The target was the pilus assembly protein PilZ from Mesoaciditogaceae.

Target sequence: MAYFFEEVDINHIKPGLPLKIEVSSTNEFSGGEFKSTVDDIQGDLLKAGMPSLKGRFVPIPIGMMARISAVDQSSVYVFYASVLSNGEENGMTVTTFKLRSTIRRVQRRRFLRFEFIMNGTLKVAGTDQVYDFMTKDISAGGLRILMKANVDPGQIVLVTLDIDENLKLHDQQSQIVRKNDVESSELSEYGLTFLNMTSSFEDRMTRFVFKLELKSRGGKDD

Starting nanobody, numbered sequentially along the chain: EVQLVESGGGLVQAGGSLRLSCAASGFFVSVNITTWYRQAPGKEREWVAAIIIIDRIAYADSVKGRFTISRDNSKNTVYLQMNSLKPEDTAVYYCNVAEEFAFGDYISYWGQGTQVTVSS

Predicted structure:
Amino acid sequence: MAYFFEEVDINHIKPGLPLKIEVSSTNEFSGGEFKSTVDDIQGDLLKAGMPSLKGRFVPIPIGMMARISAVDQSSVYVFYASVLSNGEENGMTVTTFKLRSTIRRVQRRRFLRFEFIMNGTLKVAGTDQVYDFMTKDISAGGLRILMKANVDPGQIVLVTLDIDENLKLHDQQSQIVRKNDVESSELSEYGLTFLNMTSSFEDRMTRFVFKLELKSRGGKDD
Amino acid sequence: EVQLVESGGGLVQAGGSLRLSCAASGFFVSVNITTWYRQAPGKEREWVAAIIIIDRIAYADSVKGRFTISRDNSKNTVYLQMNSLKPEDTAVYYCNVAEEFAFGDYISYWGQGTQVTVSS
């Protein structure tokens, strides 16, 4: 699937924007998704509040690569940066990142996820293995599902799911991109992304997710 | 720009070894899922091995014990070491990266492929 994005300069990353910072685990550091806020931008340097996980500040090791998302009202900005330093500036703990990629901007609405409960099936590509699943949520580009299976991240699956009367998937090529065990359950939670979507299909998915967004607001407030 | 370039394919006798490389630019393999696929003539694309952002590794049953996926973050490159090659391993091998762009949404990128031919 192709997303429409544009490359932008670092000046779009304004102080005060919330940050999601994703770092892989190593033998010496437990990675994960960390939260921070943009403090300042100086050239290709991003200064942020020291990243936190579950309310605790965590000094991410110098030299580690992070995938960083900054979110404003209309856009998500995605880029890569490495940790240059952890320290204190003006009494505040700060992590400085050095930009290592271009910055890609995508419309925020394309990544909204909404609760969506529906039964479907998937087939692991190249095998006869078929599994039943139940969805947990949906976005324009993918699903989060529960199923009793032992499928690995990276595998291609063919998804059959009736999303709406006018939006039916049959053997939709998709890729498993995340697997989490569910405590006290034989089920596992999987994230999957749709592959090879046409522009028409992407538009229909986006409109369907918009319909869910309007429904979730109940029409009561803005 | 985002690119994946496979290399290291070639002709090898059964029982031999090859190491495939997938060099990435425009994103970093250390924080994304990289998967090797292969496609033999007249067959559907088959996944082979995957390495994910938390260093979990998975292999297709047909290659377990013979193939090893690894990653060199300093070179932004993922490797597939293929040992004890069999004629049925003959295929074009493709590198695929699934990049998380936002919460739970991923973009897939594919390389052009590298041919592996195993003669008996």

All structures and effects of substitutions described here were inferred from computational predictions, and none was measured.

The first mutant combined N32E in CDR1 with A50W in CDR2. Binder N32 had hydrogen-bonded to target R67 and Y80, while A50 grazed target P153. Set against the starting design, predicted affinity came out behind. No reliable pose emerged, but glutamate lacks the hydrogen-bond donor of asparagine, and tryptophan may have been too large for the space beside P153.

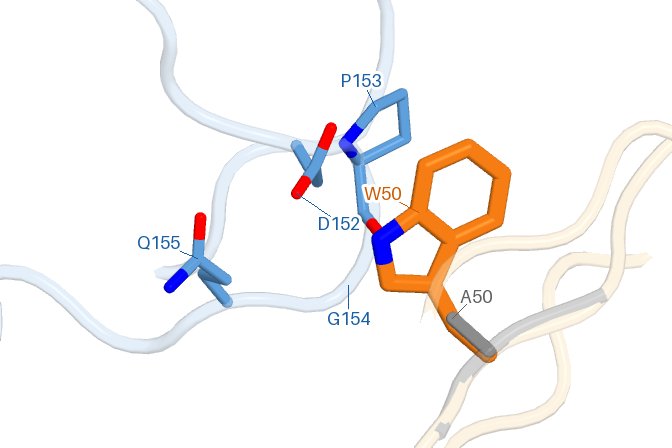
A50W overlaid on the earlier pose near target D152 to Q155, with the old side chain gray, the new one orange and target residues blue. These views use one predicted model apiece and draw its polar contacts as dashes; some don't hold up in repeat predictions, and the text doesn't count them.

S30L and N96P replaced a CDR1 serine whose backbone bonded to target S24 and a CDR3 asparagine that hydrogen-bonded to target Q175. The prediction pointed to a large loss in affinity. The binding mode was uncertain, although proline cannot reproduce the amide's hydrogen bond and may have distorted the strand leading into CDR3.

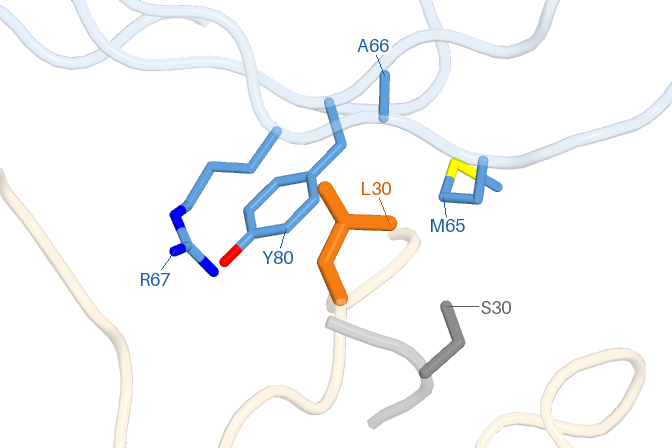
S30L overlaid on the earlier pose near target M65, A66, R67 and Y80.

T35K in CDR1 and I107V in CDR3 altered residues that lay against target G154 and Y3, respectively. Modelled binding dropped, and the mutant could not be placed with confidence. A long, charged lysine may have fitted poorly against the target backbone, while valine offered less nonpolar surface than isoleucine.

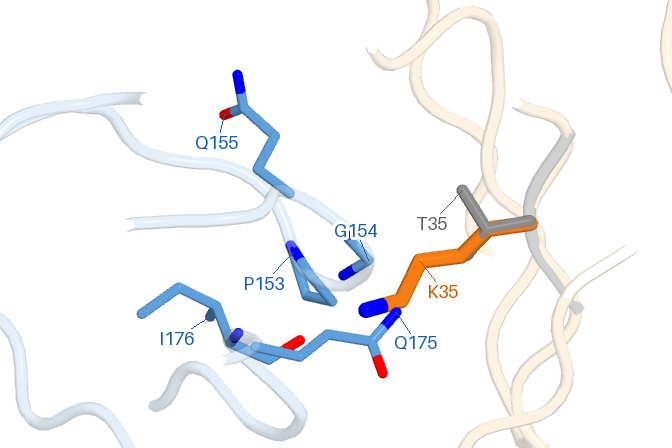
T35K overlaid on the earlier pose near target P153, G154 and Q175.

N96E, E100S and D105I changed three polar CDR3 residues. N96 had bonded to target Q175, E100 had formed salt bridges with target K20, R67 and R178, and D105 had engaged target F111, R113 and S139. As a result of these substitutions, predicted affinity decreased. The new contacts were unresolved, but removing two carboxylates from a basic patch was a plausible cost.

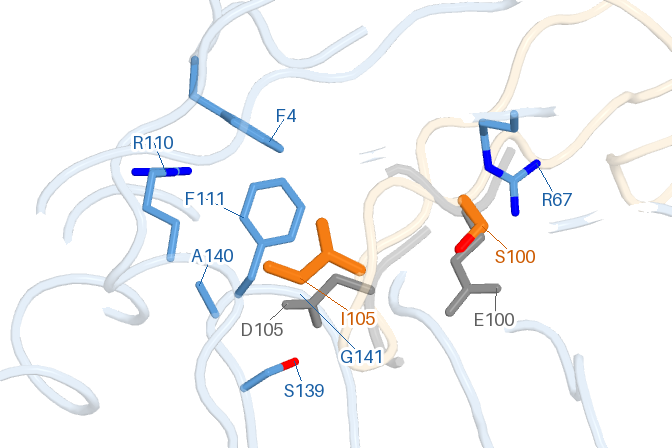
D105I and E100S with target R67, R110, F111 and S139.

I33V shortened a CDR1 side chain resting on target V177, and A50M lengthened the CDR2 residue beside target P153. This mutant fell behind the running best in computed affinity and gave no dependable pose. Both larger residues tried at binder position 50 accompanied losses, which suggested limited room, although neither was tested alone.

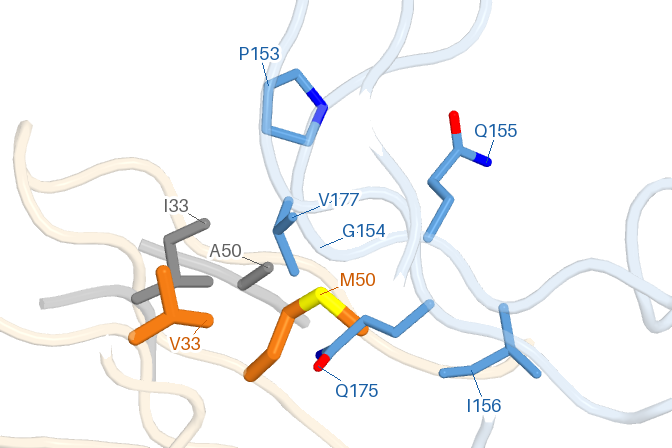
A50M and I33V with target P153, G154 and V177.

N32H and N96S replaced the asparagines that hydrogen-bonded to target R67 and Y80 and to target Q175, respectively. The modelling indicated a probable loss in affinity. No trustworthy structure was available to explain it, but histidine and serine, though polar, may have lacked the geometry to make the same bonds.

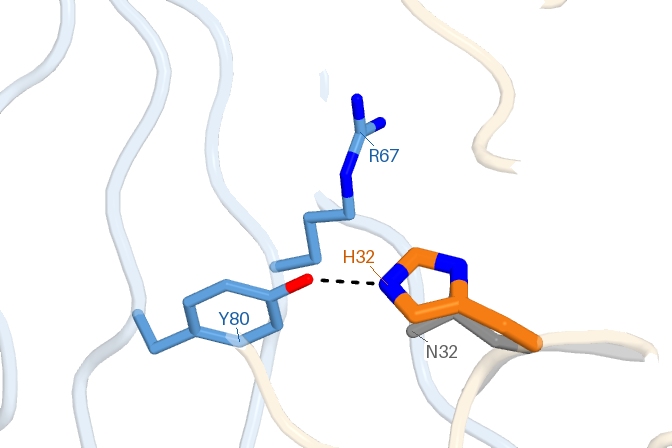
N32H with target R67 and Y80.

D105S and Y106S shortened adjacent CDR3 residues. D105 had formed a salt bridge with target R113, while Y106 had covered target V177 and T193 and hydrogen-bonded to target R178. Predicted binding dropped sharply, leaving the pose undetermined. Two serines probably could not replace the combined charge and aromatic surface.

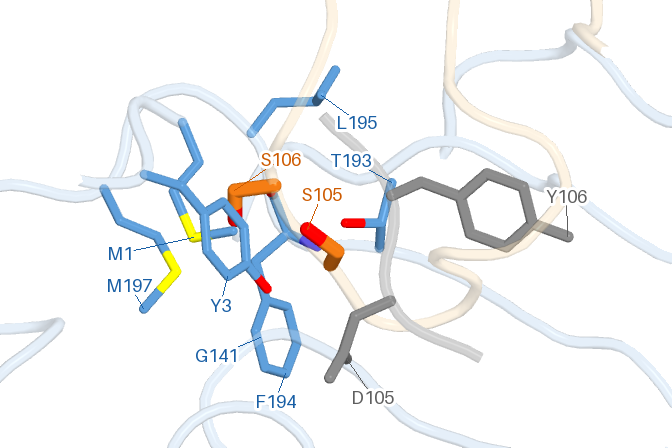
D105S and Y106S overlaid on the earlier pose near target G141, T193 and L195.

F28Y added a hydroxyl in CDR1, and Y109F removed one in CDR3. F28 had packed against target M65, Y80 and R100, and Y109 had hydrogen-bonded to target R104. With this pair, predicted affinity increased greatly, and the mutant replaced the starting design as the running best. Y28 kept the packing and added a hydrogen bond to the backbone of target R100, while F109 only brushed R104. Binder F101 also gained a backbone bond to target S69. The added bond from an already seated ring was a plausible contributor, but the substitutions were not separated.

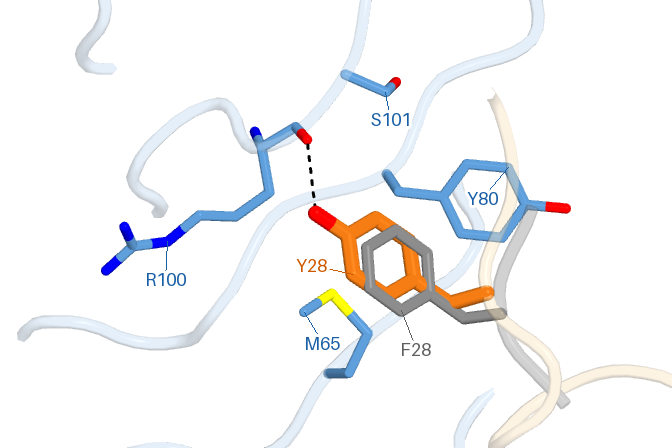
F28Y with target M65, Y80, R100 and S101.

E100Y and D105Y exchanged two CDR3 acids for aromatics. In the running best, E100 paired with target K20 and R178, and D105 with target R113. Expected affinity came out far behind. Y100 made only marginal contact with target R67 and V78, and Y105 lay against target F111 and S139. Binder T35 and Y37 also lost their contacts with target G154. Aromatic packing apparently did not compensate for the missing salt bridges.

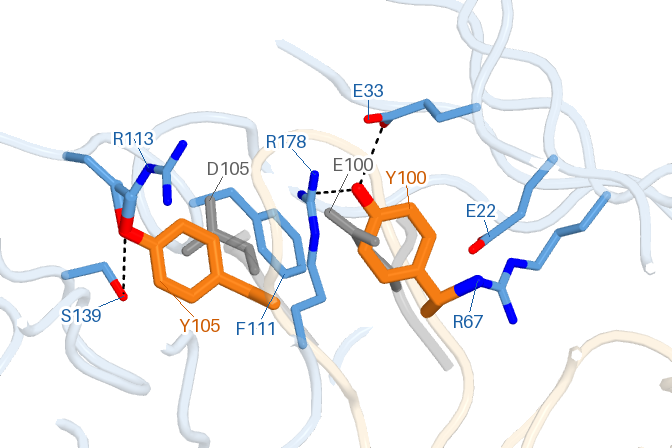
D105Y and E100Y with target R67, F111, R113 and R178.

S30R in CDR1 and S108T in CDR3 enlarged two serines, the first bonded through its backbone to target S24 and the second lightly touching target Q175. The computed result was a large loss in affinity, with no well-defined pose. Both replacements of S30 accompanied large losses, consistent with a need for a small residue, although the branched threonine could also have interfered.

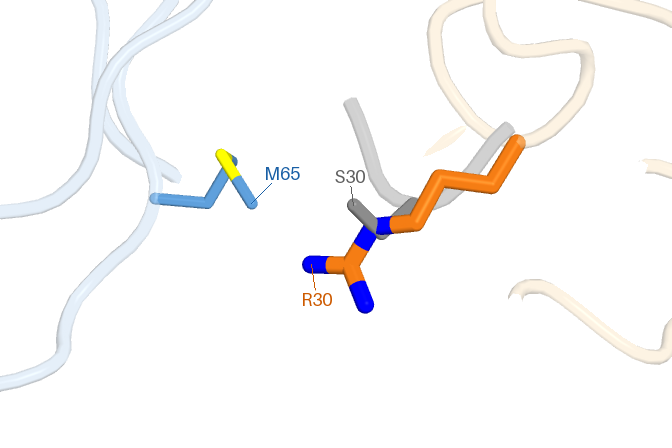
S30R with target M65.

V31F in CDR1 was combined with G104D and D105N in CDR3. V31 had packed against target R67 and Y80, while G104 and D105 had held target R113 through a backbone bond and a salt bridge, respectively. Modelled binding rose, and all three substitutions were carried forward. F31 extended the packing to target E22, M65 and A66, D104 formed a salt bridge with target R178, and N105 bonded to the backbone of target R110. Framework Y37 and E44 gained bonds to the target backbone, whereas binder N32 lost its hydrogen bonds. The broader aromatic contact and the relocated negative charge may both have helped.

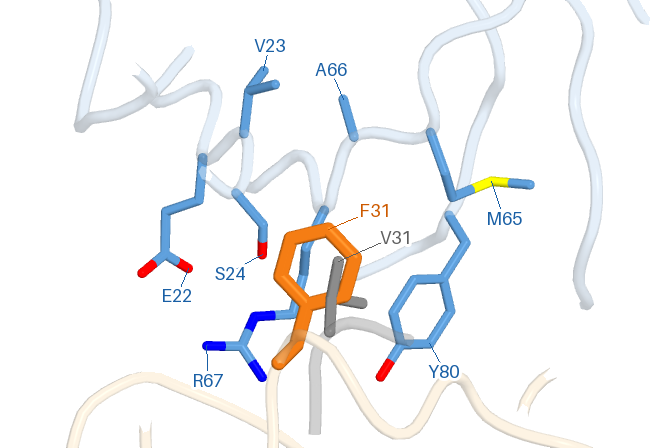
V31F with target E22, M65, A66, R67 and Y80.

F103Y and S108M were both in CDR3, where F103 had skimmed target K20 and F111 and S108 now hydrogen-bonded to target Q175. Following these substitutions, predicted affinity decreased steeply. The complex was too uncertain to assign contacts, but methionine removed the serine hydroxyl and added bulk at what may have been a tight polar site.

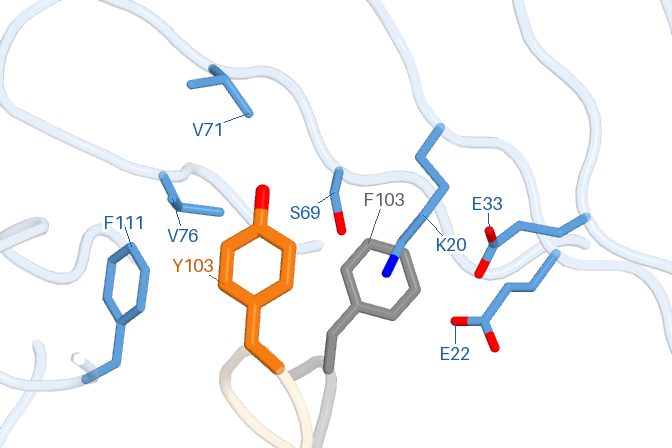
F103Y with target K20, E22, V76 and F111.

I54K changed a CDR2 residue in slight contact with target S25, and N105D restored the acid where asparagine had bonded to the backbone of target R110. Against the running best, predicted affinity came out behind. K54 made no persistent contact, and D105 only grazed target R110 and F111. Aspartate could not donate the same hydrogen bond and may have been less useful next to binder D104, although a cost from the lysine could not be excluded.

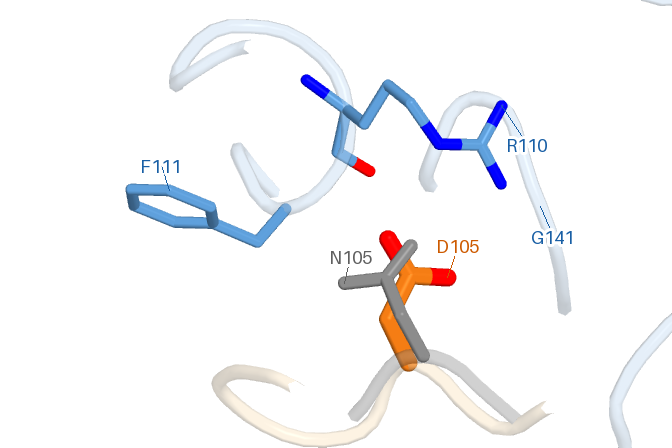
N105D with target R110, F111 and G141.

Y28F, E99L and E100W removed polar groups from CDR1 and CDR3. Y28 had rested on target M65 and Y80, while E99 and E100 had formed salt bridges with target R104 and R67, respectively. The prediction was a large loss in affinity. The pose shifted: F28 retained only target Y80, L99 had no stable partner, and W100 lay against target R67 and V78. As in the other mutants lacking E100, lost charge pairing was a likely cause.

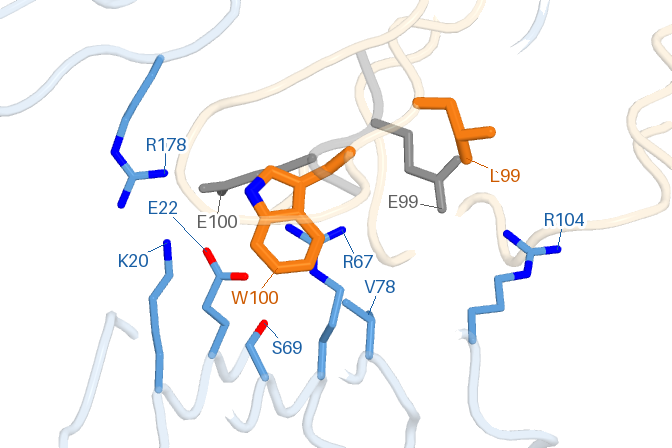
E100W and E99L with target K20, R67, V78 and R104.

A98L and F109Y lay near opposite ends of CDR3. A98 had scarcely reached target Q175 and V177, and F109 had no consistent contact. Computed binding rose, and this mutant became the running best. L98 packed against both Q175 and V177, while the restored Y109 only brushed target R104. Leucine probably filled space that alanine had left open, though its effect was not isolated.

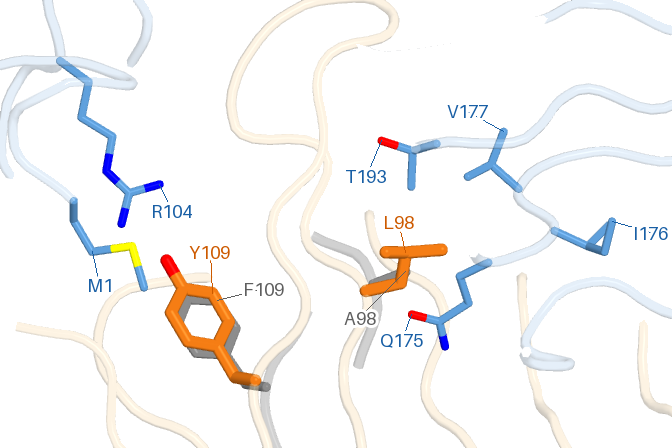
A98L and F109Y with target R104, Q175 and V177.

I33L in CDR1 and F101I in CDR3 reshaped two nonpolar residues. I33 had contacted target P153 and V177, and F101 target F4, F5 and V106. With these substitutions, predicted affinity held about level, and the running best was retained. L33 traded target V177 for G154, I101 traded target V106 for R104, and binder L98 reached target T193. The packing gained may have roughly offset the packing lost.

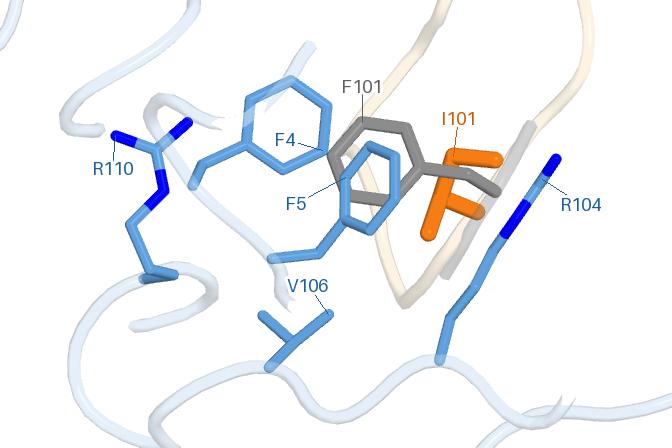
F101I with target F4, F5, R104 and V106.

V29L and I33L were both in CDR1, where V29 had no lasting target contact and I33 lay against target P153 and V177. Modelled affinity came out behind that of the running best. L33 again exchanged target V177 for G154, and L29 still had no stable partner. The contacts did not explain why this mutant fared worse than the preceding one; L29 may have altered the shape of the loop.

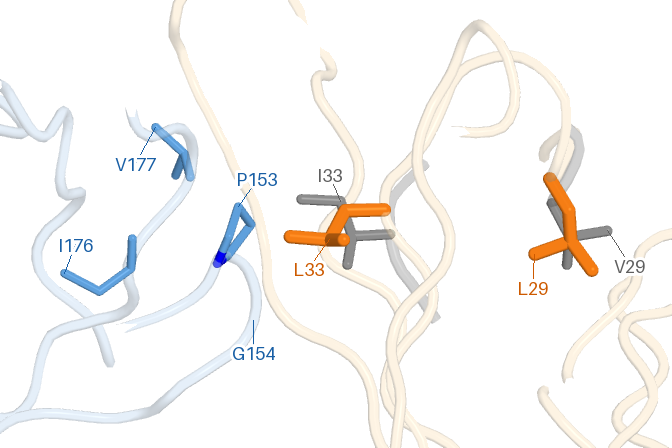
I33L and V29L with target P153, G154, I176 and V177.

The best design overall carried F28Y, V31F, A98L, G104D and D105N. It had a confidently modelled interface and was predicted to bind far better than the starting nanobody.

Final sequence: EVQLVESGGGLVQAGGSLRLSCAASGFYVSFNITTWYRQAPGKEREWVAAIIIIDRIAYADSVKGRFTISRDNSKNTVYLQMNSLKPEDTAVYYCNVLEEFAFDNYISYWGQGTQVTVSS

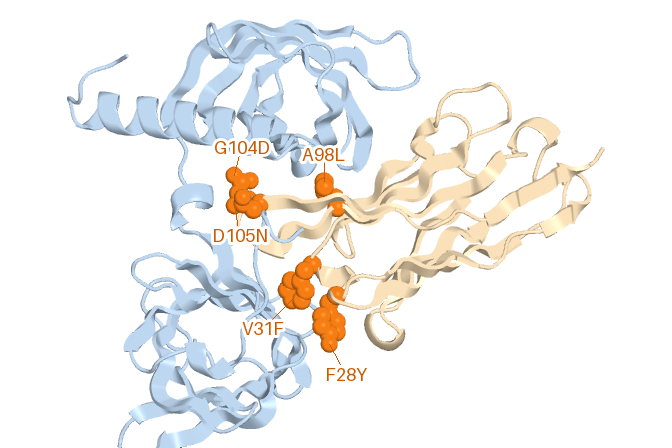
The final complex, with the target pale blue, the binder pale orange and side chains that differ from the start shown as orange spheres.

Because every mutant combined substitutions, the preferences at single positions remained inferences. The predictions favored aromatics at binder positions 28 and 31 over target M65 and Y80, with the tyrosine at 28 also bonding to the target backbone. They favored nonpolar packing from binder I33, L98 and Y106 around target V177, and a hydrophobic residue at 101 against target F4 and F5. Acids at binder positions 99, 100 and 104 complemented target R104, R67, R113 and R178. Neutral polar residues supplied hydrogen bonds, from binder N96 and S108 to target Q175 and from binder N105 to target R110. The predictions disfavored mutants that replaced the CDR3 acids without supplying another nearby, reduced Y106 to serine, replaced N32 or N96, or added bulk at binder positions 30, 35, 50 or 108.